Researcher: The target is a DUF4348 domain-containing protein from Segetibacter, possibly just one domain of it, with this sequence: MEPLFEAKALYENEYVLYNIYRIERERYKAELIVNDDEEDKTTAPKELFVTKKNGKWHIEDSTFNELGLTLGIEIDAFNNGYGALLGRIGVT

The starting design is a minibinder of 90 residues: SLQEEFIEFMKAMLRTLKEIIREAESNGEDIDDDEAIERFRERFDYGDHEGIASLLEDDEITKLLKFLLDIIRQDIDNAEVILDRLRPRQ

Where does it sit on the target?

Modeller: Mostly against helices carrying target I73, A77, Y82, L85, L86 and I89, with V91 on a loop beyond them. Around this largely hydrophobic surface lie the target's charged K52, E66, D76 and R88. The binder meets it mainly with helices 1, 4 and 5. All the structures and effects discussed here are a structural model's predictions, plausible but untested by experiment.

Researcher: What does F67Q do?

Modeller: Binder F67, in helix 4, lies against target I73, D76, A77, N80 and Y82. The mutation is predicted to be very harmful, and the starting design remains the parent sequence. The binder can no longer be placed reliably, probably because a flexible, polar glutamine cannot replace the ring's broad nonpolar surface.

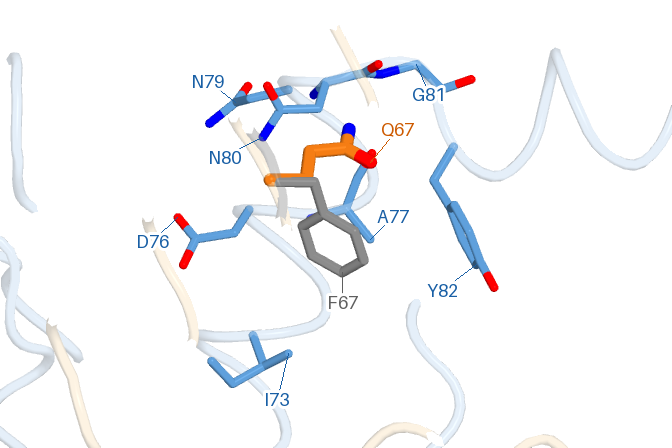
F67Q laid onto the earlier design's pose, with the old side chain gray, the new one orange, and target residues including I73, A77 and Y82 blue. Each close-up shows one of several predicted models, with close polar atoms joined by dashes; the text follows the consensus of the predictions, so the two can differ.

Researcher: And E57L/R85K?

Modeller: Binder E57 is a loop residue that only grazes target R88, while R85 in helix 5 forms a salt bridge with target E66. The pair is predicted to be helpful, and this design becomes the parent sequence. L57 still grazes R88, K85 keeps the bridge, and binder P88 gains contact with target T92. These small differences do not clearly explain the gain, and this design alone cannot assign it to either mutation.

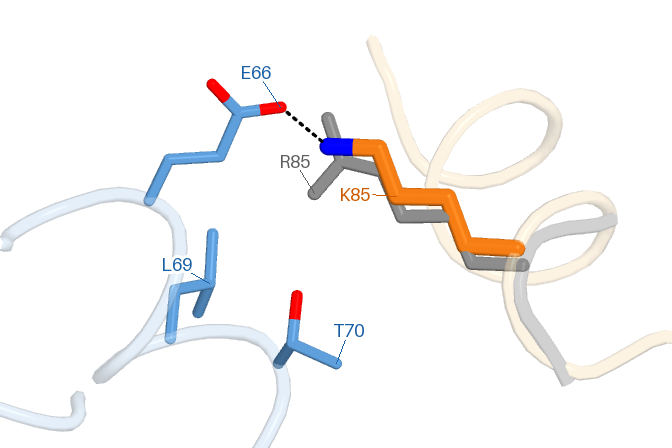
R85K beside target E66, L69 and T70.

Researcher: What happens with Q3A?

Modeller: Binder Q3, near the start of helix 1, rests on target V91. Shortening it is predicted to be strongly harmful, so Q3 stays. Alanine hardly reaches V91, and binder F6 loses its contact with that valine too. The longer side chain may help hold the target's loop against helix 1.

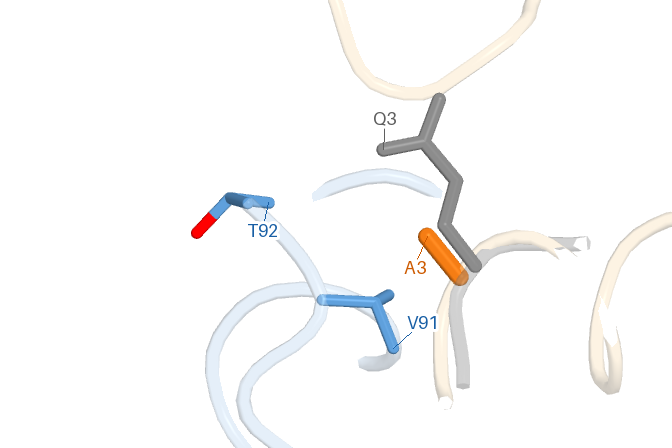
Q3A beside target V91 and T92.

Researcher: How does D70Y/P88L fare?

Modeller: Binder D70, in helix 4, forms a salt bridge with target K52 and a hydrogen bond to N80, while lying against the like-charged D76. Binder P88, in the tail loop, touches target V91 and T92. Together the mutations are predicted to be very harmful, and neither is kept. No dependable binding position emerges. Tyrosine removes the repulsion from D76, but it also gives up the bridge and adds bulk, while leucine may loosen the tail. Either could be responsible.

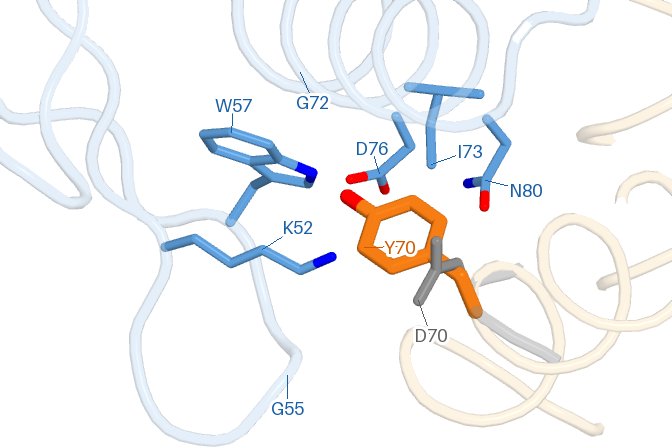
D70Y laid onto the earlier design's pose, near target K52, W57, D76 and N80.

Researcher: What about L2K/L55M?

Modeller: Binder L2 in helix 1 touches target V91, and L55 in helix 3 hydrogen-bonds through its backbone to target R88. This combination is predicted to be harmful, so the parent sequence stands. Both contacts survive, M55 adds one with target I89, and helix 5 picks up target L69 and T70. However, binder F67 loses target Y82, and D70 loses its packing on target D76 and its bond to N80. The gains at the edges seem not to repay those central losses.

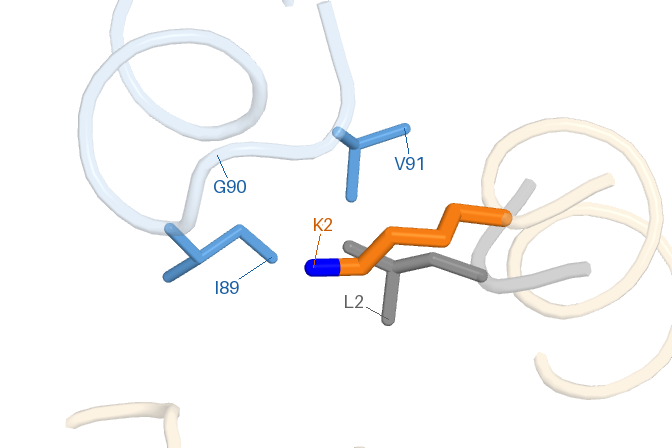
L2K beside target I89, G90 and V91.

Researcher: What does L86R change?

Modeller: Binder L86, in helix 5, sits against target I73. Arginine there is predicted to be highly harmful, and leucine stays. The new side chain forms a salt bridge with target E74 and touches Y82, but it leaves I73, as does binder Q74. Covering that hydrophobic isoleucine is probably worth more than a new charge pair, which must compete with water.

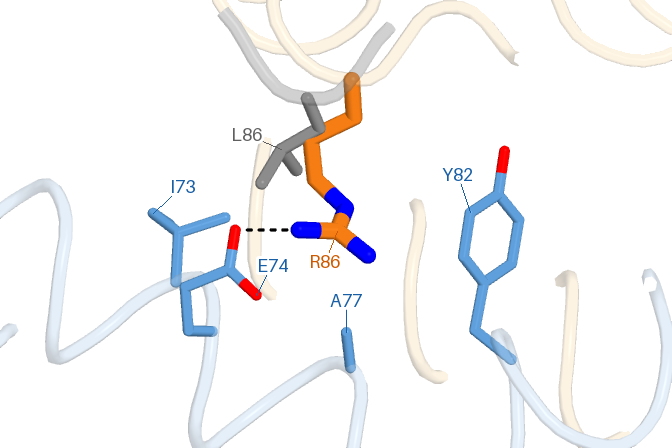
L86R among target I73, E74, A77 and Y82.

Researcher: And E60L?

Modeller: Binder E60, in helix 4, lies on target L85 and forms a salt bridge with target R88. The swap is predicted to be very harmful and is dropped. The binder's placement becomes uncertain. Leucine could in principle still cover L85, but it cannot pair with arginine, so the missing charge is the likely cause.

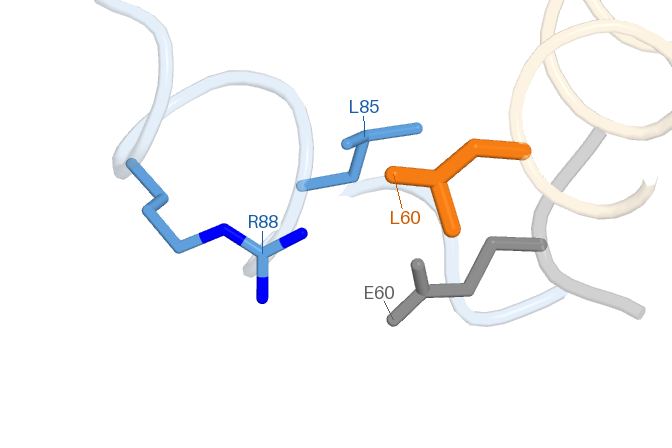
E60L beside target L85 and R88.

Researcher: How about a smaller residue there, with E60A?

Modeller: It replaces the same glutamate that touches target L85 and R88. Alanine is also predicted to be strongly harmful, leaving the parent sequence unchanged. Again the complex has no trustworthy arrangement. Since a small and a large nonpolar residue fare alike, the lost salt bridge is a more plausible explanation than crowding.

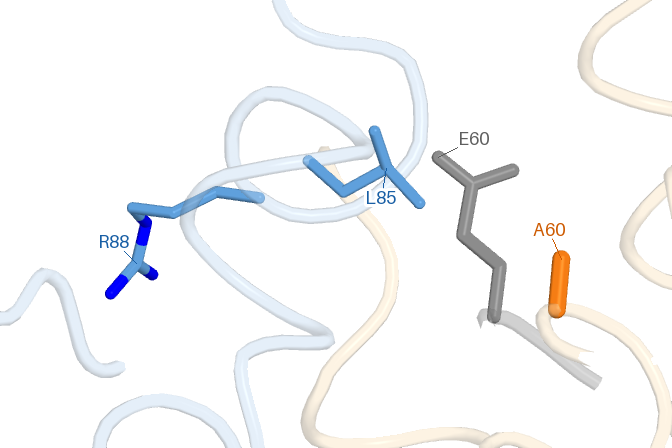
E60A beside target L85 and R88.

Researcher: What comes of K63L?

Modeller: Binder K63, in helix 4, only brushes target N80. The mutation is predicted to be very harmful and is not carried forward. Leucine settles onto target Y82 and L85, and the binder shifts. Its I7 and M10 take over target V91 from L2 and Q3, its L64 reaches target I89, and its F6 loses Y82. The added hydrophobic contact may draw the binder out of a better overall fit.

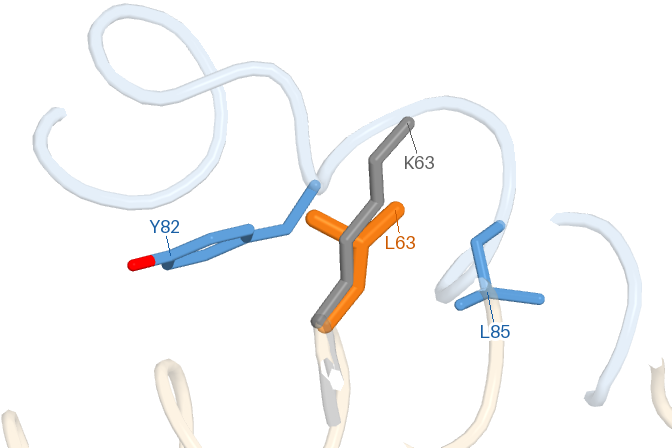
K63L with the old binder laid onto the new pose, beside target Y82 and L85.

Researcher: And R89T?

Modeller: Binder R89, in the tail loop, hydrogen-bonds to target Y15. Threonine is predicted to be harmless, though with no gain, so R89 stays. T89 rests against Y15 instead of bonding to it, which suggests that either kind of contact serves at this edge of the site.

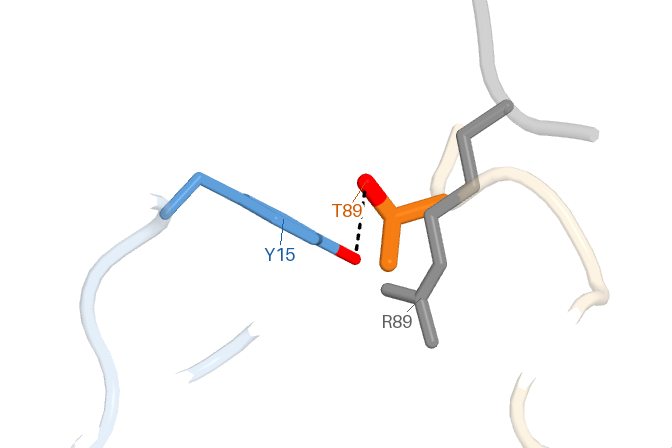
R89T beside target Y15.

Researcher: What does F6H/E60D do?

Modeller: Binder F6, in helix 1, nestles among target Y82, L86, I89 and V91, while E60 meets target L85 and R88. Changing both is predicted to be severely harmful, and the design is set aside. D60 keeps the packing and the salt bridge, but H6 retains only I89. The binder shifts, with I7 and M10 replacing L2 and Q3 on target V91, and L55 losing its backbone bond to target R88. A smaller, more polar ring probably suits this hydrophobic cluster poorly, although the shorter aspartate could contribute too.

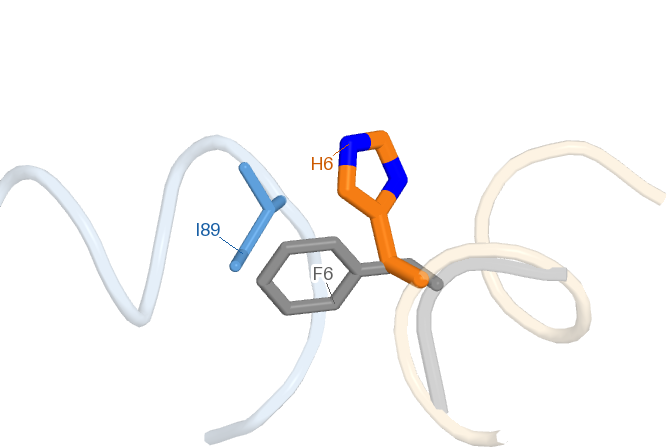
F6H with the old binder laid onto the new pose, beside target I89.

Researcher: How does L2E/L86F turn out?

Modeller: Binder L2 touches target V91, and binder L86 touches target I73. The pair is predicted to be very harmful, so both leucines remain. F86 spreads across target T70, I73, E74, V91 and T92, while E2 makes no lasting contact. The binder moves, bringing its K63 onto target Y82 and L85 and taking its F6 off target Y82 and L86. The bulky ring, the charge beside a valine, or both may displace helix 1.

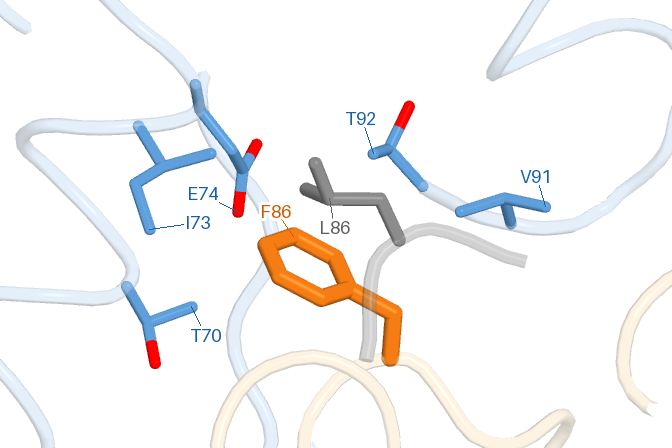
L86F among target T70, I73, E74, V91 and T92.

Researcher: What about K63L/R73K?

Modeller: Both lie in binder helix 4, where K63 skims target N80 and R73 skims target G55 and K56. These mutations are predicted to be strongly harmful, and neither is adopted. K73 only just reaches K56. L63 again lies on target Y82 and L85, and the binder shifts, with L2 and Q3 leaving target V91 and F6 leaving Y82. The resemblance to K63L alone suggests that the leucine is enough to explain it.

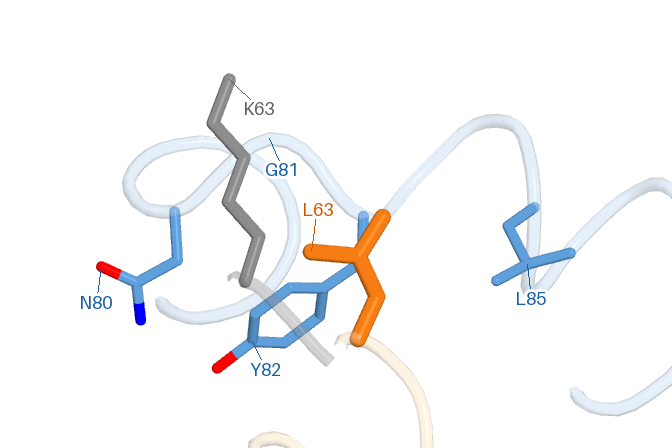
K63L near target N80, G81, Y82 and L85.

Researcher: And E60F/R89E?

Modeller: Binder E60 rests on target L85 and pairs with R88, and binder R89 bonds to target Y15. Replacing them is predicted to be very harmful, and the parent sequence holds. The model cannot settle on a placement. That fits the other designs lacking an acid at position 60, though the effect of R89E cannot be separated out.

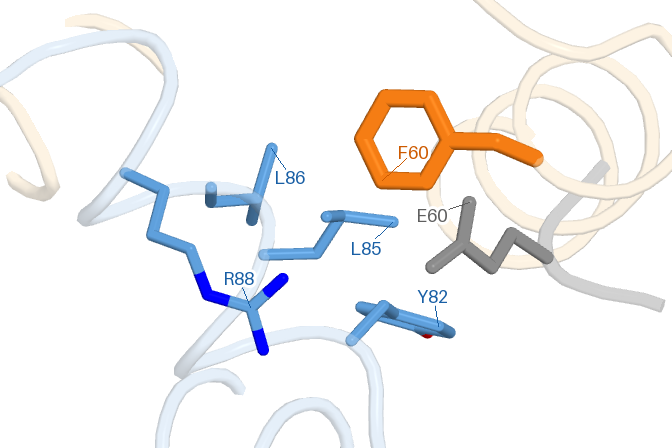
E60F near target Y82, L85, L86 and R88.

Researcher: What happens with L55F/K63M?

Modeller: Binder L55 offers its backbone to target R88, and K63 has only its faint contact with target N80. This pair is predicted to be highly harmful and is discarded. F55 preserves the backbone hydrogen bond, while M63 lies across target N80, G81, Y82 and L85. Binder Q90 gains a bond to the backbone of target T92, and D70 stops packing against target D76. Methionine covers the same patch as leucine and may be similarly unsuitable, but F55 could share the blame.

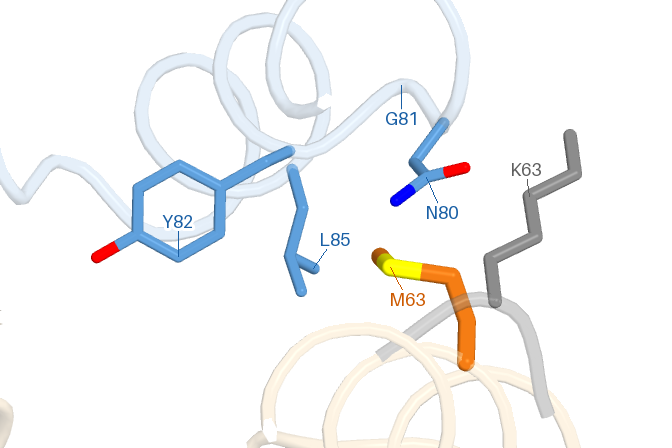
K63M near target N80, G81, Y82 and L85.

Researcher: And K63N?

Modeller: The starting point is the same lysine at the fringe of target N80. Asparagine is predicted to be helpful, and it joins E57L/R85K in the parent sequence. N63 also only brushes N80, so the contacts do not explain the gain. One possibility, consistent with the leucine and methionine designs, is that a short polar residue stays clear of target Y82 and L85, leaving them to its neighbours.

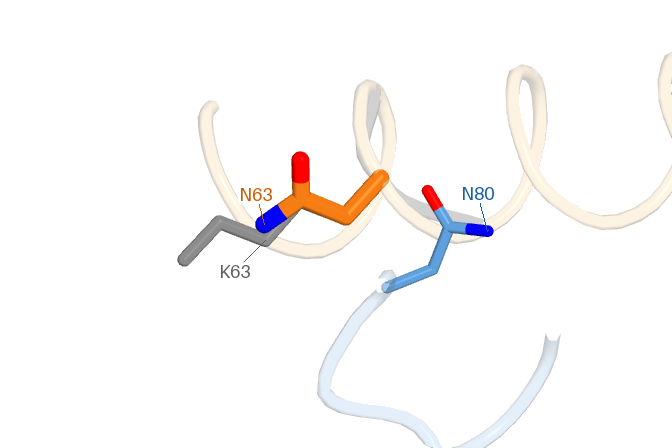
K63N beside target N80.

Researcher: What does M10A/F67Y do?

Modeller: Binder M10, in helix 1, touches target Y82, and F67 covers that tyrosine along with I73, D76, A77 and N80. The combination is predicted to be very harmful and is not kept. There is no reliable bound arrangement to inspect. Alanine may leave a gap beside Y82, and the added hydroxyl at position 67 may lack room or a partner, but neither mutation is seen alone.

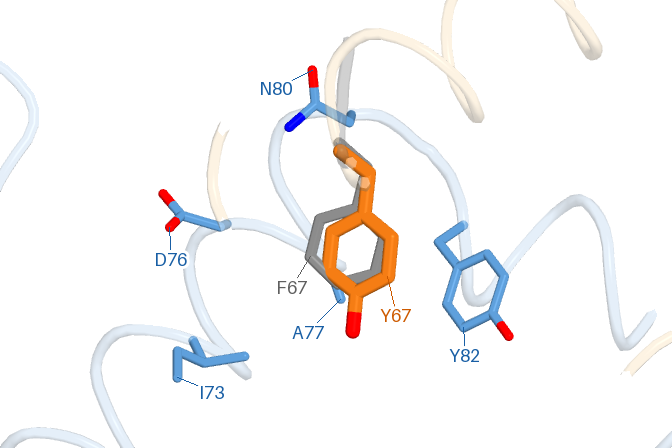
F67Y among target I73, D76, A77, N80 and Y82.

Researcher: How does F67Q behave in the current parent sequence?

Modeller: Binder F67 still contacts target I73, D76, A77, N80 and Y82. Once more, glutamine is predicted to be strongly harmful, and phenylalanine stays. The placement again becomes unreliable, suggesting that the gains elsewhere cannot stand in for this ring.

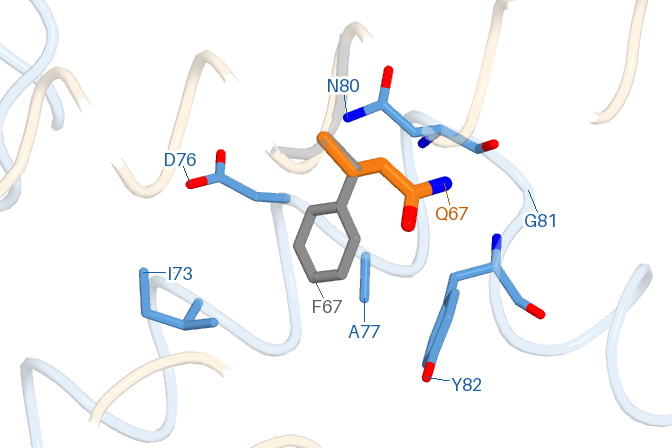
F67Q laid onto the earlier design's pose, near target I73, D76, A77, N80 and Y82.

Researcher: And L57E?

Modeller: This restores the original residue in the binder loop, where L57 grazes target R88. The reversal is predicted to be harmless, making essentially no difference, so the parent sequence keeps L57. Glutamate likewise scarcely reaches R88. This suggests that the gain from E57L/R85K comes mainly from R85K, though arginine and lysine both bridge to target E66.

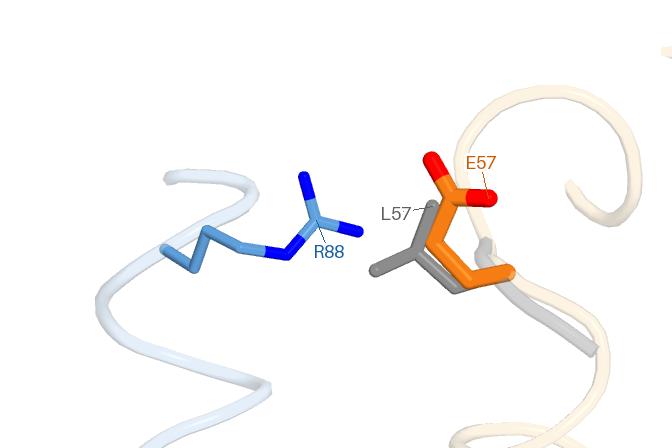
L57E beside target R88.

Researcher: Which design is best overall?

Modeller: The one carrying E57L/K63N/R85K. It is predicted to be far better than the starting design, and its interface is modelled with confidence. Its sequence is: SLQEEFIEFMKAMLRTLKEIIREAESNGEDIDDDEAIERFRERFDYGDHEGIASLLLDDEITNLLKFLLDIIRQDIDNAEVILDKLRPRQ

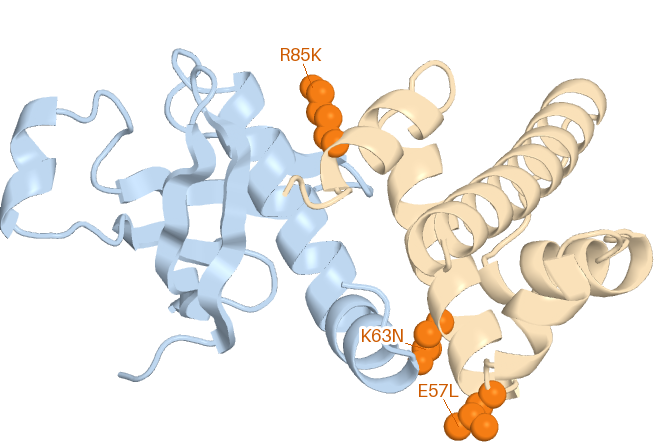
The final complex, with the target pale blue, the binder pale orange, and the side chains of E57L/K63N/R85K as orange spheres.

Researcher: What does this target want from a binder?

Modeller: The predictions favor a hydrophobic centre built on two binder phenylalanines, F67 against target I73, A77 and Y82, and F6 against target Y82, L86, I89 and V91. Binder M10, L56 and L64 fill in around them, L86 covers target I73, and L2 and Q3 rest on target V91.

Around that centre they favor complementary charges, most clearly binder E60 opposite target R88. The best design also pairs binder D70 with target K52 and binder K85 with target E66. Binder position 63 does best with a short, polar asparagine, while position 57 accepts leucine or glutamate and position 89 arginine or threonine.

They argue against making either phenylalanine more polar, removing the acid at binder position 60, trimming Q3, putting arginine at 86, or placing a long hydrophobic residue at 63, although some of that evidence comes from paired mutations. In these models, an added contact seldom pays if it disturbs the existing packing on target I73, Y82 or V91.